# Fitting a nanobody to a helical face of a PrpR domain

The surface this nanobody covered was mostly helical, a patch of leucines and a phenylalanine mixed with glutamates, lysines and an arginine. It belongs to a PrpR N-terminal domain-containing protein from a Sinobaca species. All structures and binding outcomes here were computed, and none was measured.

Target sequence: MIVKIGILAPYRGLEHVVLDQAAQIDGIEIEVSVTREVDALRQAALLEERGVDVLVSRGLTAETIKGSVSVPLIEIEVSGFDILRTLLLVKGTKEQARVIGFPSVCSGVSEVSKLLAFSIPYTQVNTTAETERAVQAAWEAGTSLIIGDAVTMSFAEKFGLKGIMITSGKESVAQAIQQARQIGHVLLKKNRKRRPINR

Starting nanobody: EVQLVESGGGLVQPGGSLRLSCAASGGTSSLYIVGWFRQAPGKEREFVAAIAWSSGETAYADSVKGRFTISADNSKNTAYLQMNSLKPEDTAVYYCAKFGGSFTIDWGQGTLVTVSS

Predicted starting complex, target first:
Amino acid sequence: MIVKIGILAPYRGLEHVVLDQAAQIDGIEIEVSVTREVDALRQAALLEERGVDVLVSRGLTAETIKGSVSVPLIEIEVSGFDILRTLLLVKGTKEQARVIGFPSVCSGVSEVSKLLAFSIPYTQVNTTAETERAVQAAWEAGTSLIIGDAVTMSFAEKFGLKGIMITSGKESVAQAIQQARQIGHVLLKKNRKRRPINR
Amino acid sequence: EVQLVESGGGLVQPGGSLRLSCAASGGTSSLYIVGWFRQAPGKEREFVAAIAWSSGETAYADSVKGRFTISADNSKNTAYLQMNSLKPEDTAVYYCAKFGGSFTIDWGQGTLVTVSS
């Protein structure tokens, strides 16, 4: 049995990691759409129409489609290692920097920055609208470097701010793809209606 | 509570090598990240290297890239730091730490590495 997995990647770099990790996993077919948050609903619908068994996405993109899709949605997490990697890039820059992200990202930043003996301010956001306001406020306050997800980076670019994106690495991506495969197998084994083009 | 025990420190000449070990005992076997940190007298603790336990992904401070290698042996519940081409500025107390999705950071007691003629 082959599980069809649709992946909404909010940035191109995530597509590369997904394709690399998926090549190491048997019993799956993947389709990746590099999708900005504003297009997420449309792209999720297209993937469902093409008969994917499971959707995989991340952050605000996943949040946007959560209530509108009929197949399971697996979220790619931002791990402590992803945050460690990101903060190592920021440490020592002398930039007036700020993290803008979900509560879980901000909690991870607090934990990891303690390990690095390094302090960085952060602003918690839960929605795209809150993210835009937070980036605008940071711009008005003279922040020179914004750290966050792809949505945060889009707004940083709009205001002409420098940005470092928190990316998901191999660990988080592999875990999400494995979870998607496992859930897809369960659904297919229950003899639920198969996609017409495959059976 | 997890107990972390470092070993392998000592006195070595510039250009020499040492291998540090970080063995875990007690507590849970759920591992997320194991890292090595160091603190020289009068300086702040600094990051050296880390390994994500489940994936094997590694990260290094710029000052040690190419000279130090972090690894893990799951069967021994032990992480290693291979330190080659040692320099006097590598002299410090080296600590291992374990952390992940919790707020708790478990630290070892430290092992002294001295690089001197």

Numbering runs sequentially along each chain, not by an antibody scheme. Residues belong to the nanobody unless labelled as the target's. Each round mutated the current lead, initially the starting design, and was compared with it.

## CDR2 and CDR3 along the helices

Round 1 paired S55T in CDR2 with F99I in CDR3. S55 had rested against target E171, and F99 against target L115. Predicted binding was essentially unchanged, so neither mutation was kept. T55 reached target K170 as well as E171, I99 still met target L115, and F103 picked up target I83. Both swaps preserved the polar or nonpolar character of the side chain, which probably explains the tolerance.

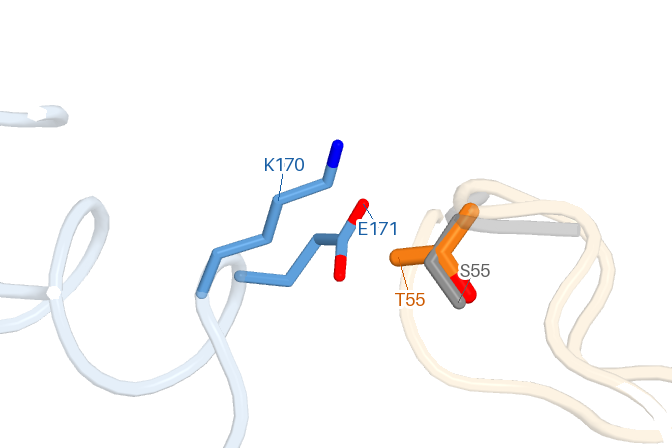
S55T beside target K170 and E171, with the old binder overlaid on the new pose (old side chain gray, new one orange, target residues blue). Dashes in these pictures mark polar contacts in a single prediction; the text goes by what most predictions agree on, which may be fewer bonds.

Round 2 combined I51M and S102K. I51 had only grazed target F81, while S102 had no consistent partner. The pair was predicted to diminish binding sharply and was dropped. The model could no longer place the nanobody with confidence. Such sparse original contacts do not explain the loss, and neither mutation can be singled out.

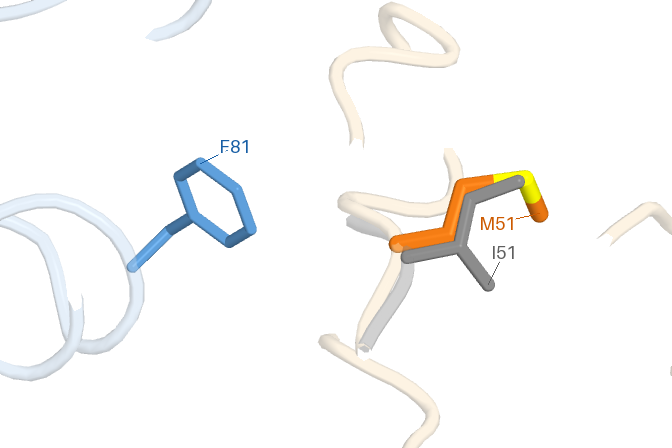
I51M near target F81.

Round 3 tried A50Q, at a CDR2 alanine that lightly brushed target F81 and L84. The modelled interaction got much weaker. No reliable pose emerged, perhaps because a long, polar glutamine could not fit where a methyl group had faced hydrophobic residues.

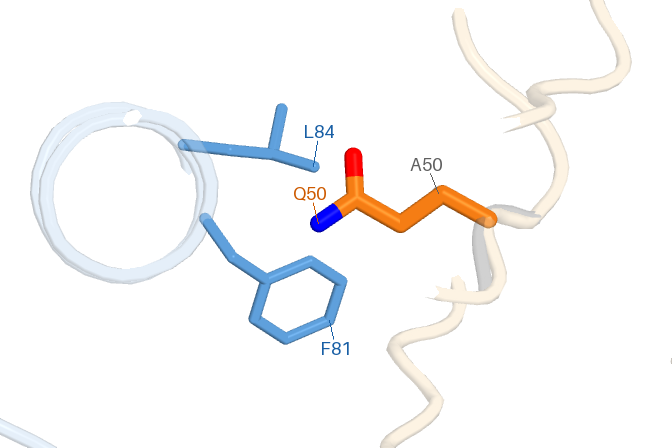
A50Q near target F81 and L84, with the variant overlaid on the earlier design's pose.

In round 4, G100Y replaced a CDR3 glycine that sat just within reach of target E111. This variant was far less likely to bind, by the model, and its placement was uncertain. The ring may have lacked room, or the loop may need a backbone shape that glycine adopts easily.

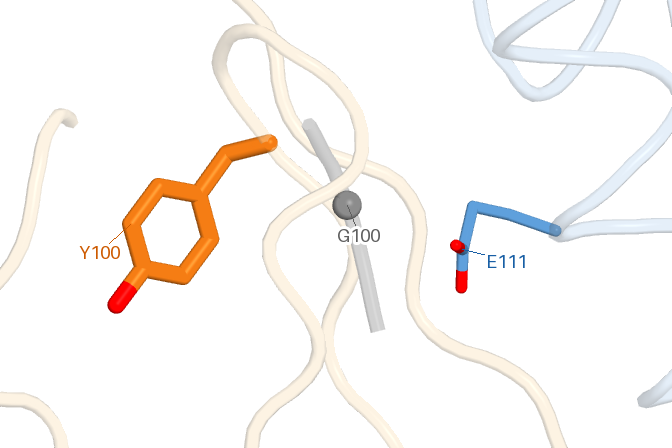
G100Y next to target E111.

## Around the target's F81

Round 5 introduced A52E in CDR2, where alanine had leaned on target F81. Predicted binding was improved, and this became the current lead. E52 kept that contact, while S55 lost its contact with target E171. Glutamate's methylene groups might cover the ring better than a methyl does, but the contacts offer no clear explanation.

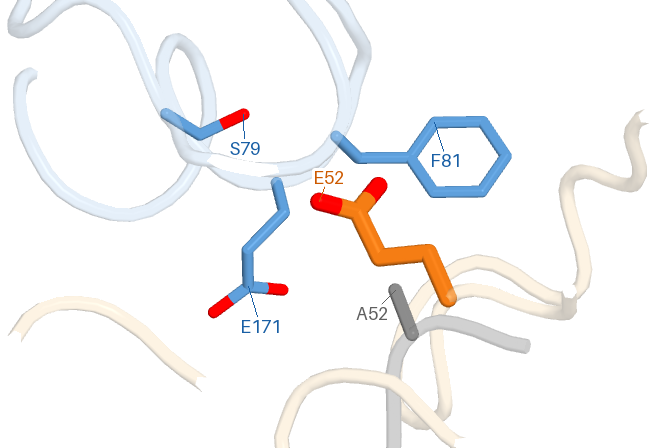
A52E among target S79, F81 and E171.

Round 6 brought I33P in CDR1 together with A59G. I33 had lain against target G80 and F81, and A59 had skimmed target F81 and L88. The variant underperformed badly in silico and was discarded. P33 retained only target F81, and G59 stayed marginal. F103 gained target I83, but E52 came close to the like charge of target E171. Lost packing, charge repulsion or altered backbone preferences could each have contributed.

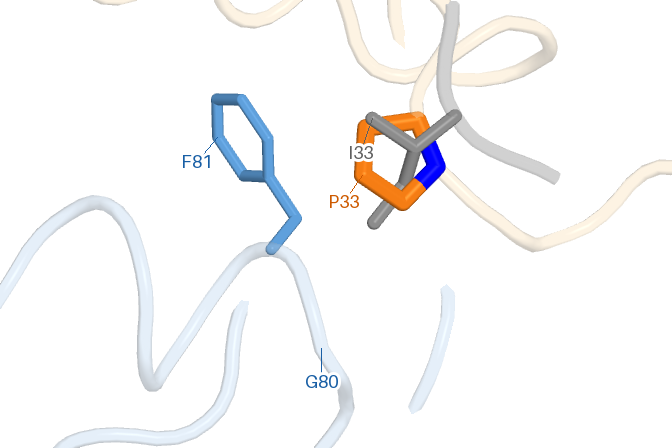
I33P against target G80 and F81.

## The CDR3 loop and its surroundings

Round 7 tested S102F alone, at the serine with no regular target contact. Predicted binding was reduced, and serine stayed. F102 found no lasting partner either, although A59 settled against target F81. The contacts leave the decline unexplained.

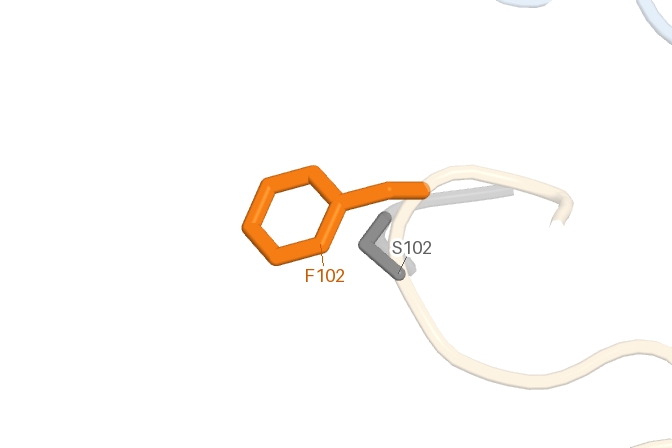
S102F, with no target residue near enough to draw.

Round 8 made F103Y, changing a ring that had nestled against target G80, G108, E111 and V112. The modelled interaction was about as strong as before, and the lead stayed as it was. Y103 lay against target S107 instead, suggesting that the original arrangement was not essential.

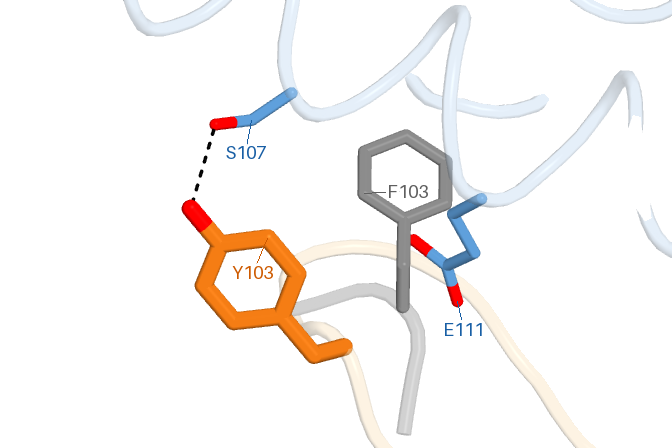
F103Y near target S107 and E111, with the old binder overlaid on the new pose.

Round 9 changed the same ring with F103H and added L31K in CDR1, where leucine had made no dependable contact. The pair outperformed the current lead in silico, and both mutations were carried forward. K31 reached target Q175, whereas H103 only grazed target E111. The new lysine contact may have helped, as might having more polar residues at the edge, but the credit cannot be divided.

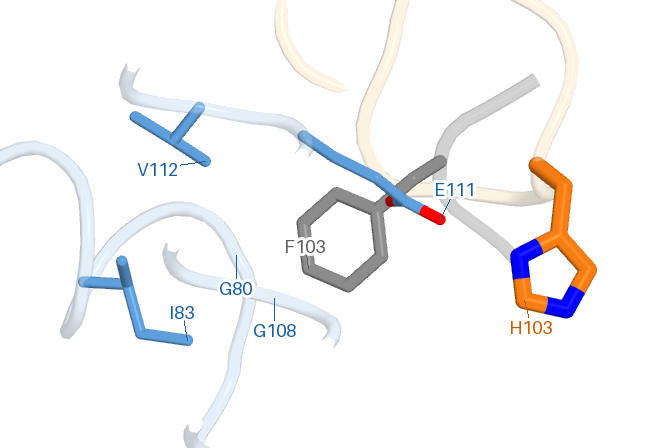
F103H with target G80, I83, G108, E111 and V112.

## Beside the target's L84 and L115

Round 10 joined A50D to F99L. A50 had been in slight contact with target F81 and L84, and F99 had rested on target L115. Predicted binding was greatly reduced, and both were discarded. The model found no convincing pose. Aspartate beside hydrophobic residues is the likelier culprit, given that A50Q had fared similarly and isoleucine had been tolerated at 99, though neither mutation was tested alone.

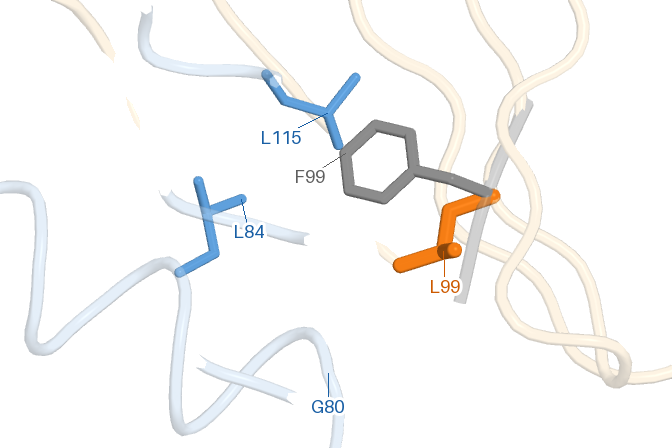
F99L near target G80, L84 and L115, with the variant overlaid on the earlier design's pose.

## CDR2, from the target's E171 to L88

Round 11 tried S55D, at a serine that now lay against target K170. The mutation was predicted to diminish binding severely. D55 did form a hydrogen bond to the backbone of target E171, and F99 gained target L84. However, a negative charge near target E171, with E52 and E57 already in the loop, may have cost more than those contacts returned. The uncharged threonine tried earlier would have carried no such penalty.

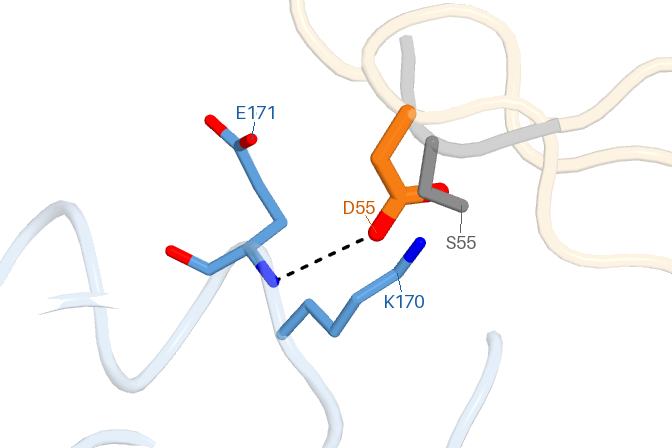
S55D beside target K170 and E171.

Round 12 combined S54R and A59L. S54 had hydrogen-bonded to target E171, and A59 had only skimmed target F81 and L88. The modelled interaction got stronger, making this the current lead. R54 lay along target E171 and formed a salt bridge with it, while L59 fitted against target F81, L84, R85 and L88. Nearby, S55 regained target E171, E57 hydrogen-bonded to the backbone of target K170, and F99 met target L84. Charge pairing and fuller hydrophobic packing are both plausible causes, and the round did not separate them.

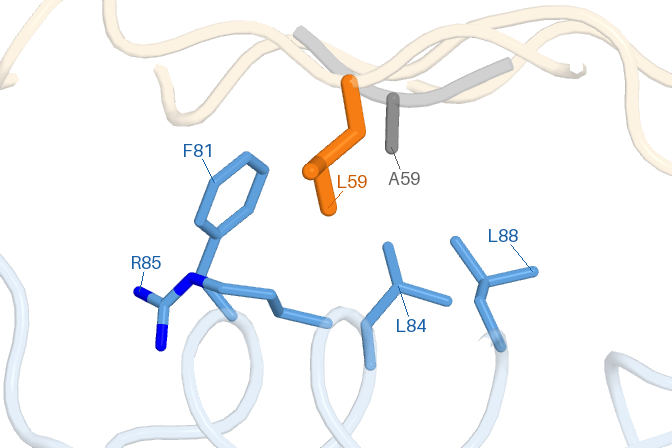
A59L against target F81, L84, R85 and L88.

Round 13 paired A50L with S55A. A50 had brushed target F81 and L84, while S55 had rested on target E171. By the model, the variant was much less likely to bind, and it was set aside. No trustworthy pose remained. Leucine suits these neighbors chemically, so crowding at 50 is a reasonable guess, though losing the serine hydroxyl could also have mattered.

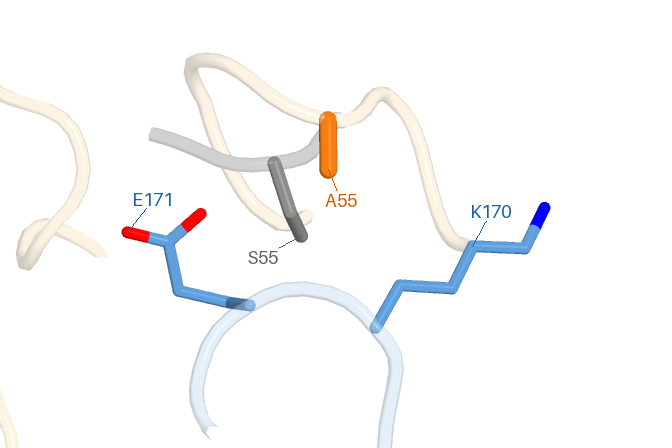
S55A near target K170 and E171.

## The leucine patch and its rim

Round 14 made A50W alone, at the same alanine on the fringe of target F81 and L84. It underperformed the current lead by a wide margin in silico. Again the model could not settle on a pose. Polar, charged, aliphatic and aromatic replacements had now all accompanied large predicted losses, which points to size as the shared problem.

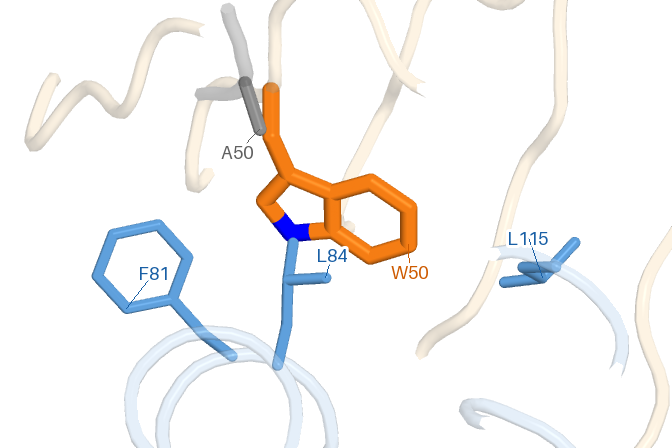
A50W near target F81, L84 and L115.

Round 15 tested I105T in CDR3, where isoleucine had touched target E111 and L115. Predicted binding was effectively unchanged, and the mutation was not adopted. T105 held on to target L115 but not E111. F47 gained target L84, and S55 lost target E171. Threonine's branched shape may have preserved enough of the packing.

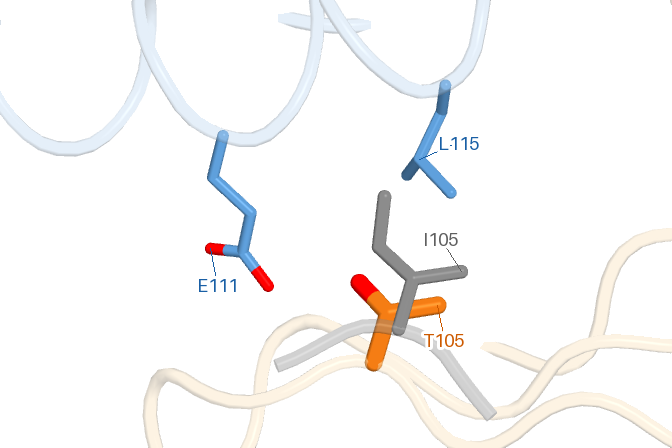
I105T beside target E111 and L115.

## What this surface asks of a binder

The best design overall came from round 12 and carried L31K, A52E, S54R, A59L and F103H. Its predicted binding was greatly improved over the start, and its interface was modelled with confidence.

Final nanobody: EVQLVESGGGLVQPGGSLRLSCAASGGTSSKYIVGWFRQAPGKEREFVAAIEWRSGETLYADSVKGRFTISADNSKNTAYLQMNSLKPEDTAVYYCAKFGGSHTIDWGQGTLVTVSS

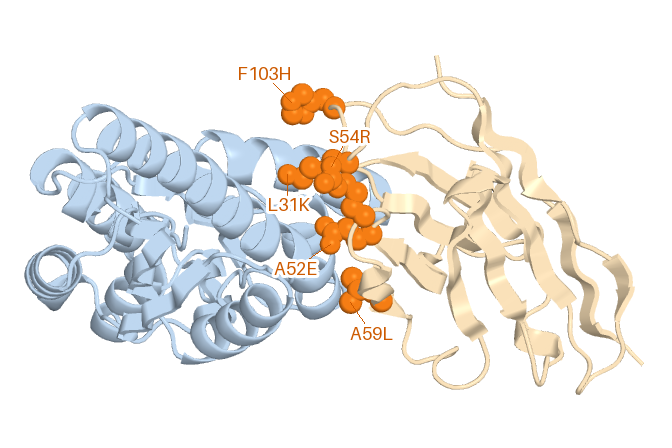
The final complex, with the target pale blue, the binder pale orange and side chains that differ from the start as orange spheres.

The predictions favored broad nonpolar coverage of the target's hydrophobic patch. I33 and L59 met target F81, F47 and L59 covered target L88, and F37, F99, I105 and W107 surrounded target L115. Of these, 99 and 105 tolerated somewhat smaller side chains. The framework residues were never varied, including R45, which hydrogen-bonded to the backbone of target K114 and L115.

Around that patch, the model favored glutamate at 52 against target F81, arginine at 54 opposite target E171 (introduced with leucine at 59), and a small, uncharged hydroxyl residue at 55. The unchanged E57 paired with target R85. Lysine at 31 and histidine at 103 were favored together, although neither was a firm contact in the final model.

The predictions argued against anything larger than alanine at 50, aspartate at 55, phenylalanine at 102, and the pairs I33P with A59G and I51M with S102K. They also disfavored tyrosine in place of G100, whose backbone hydrogen-bonded to target E111 in the final model. On this surface, a small residue with little contact did not necessarily mark space to fill.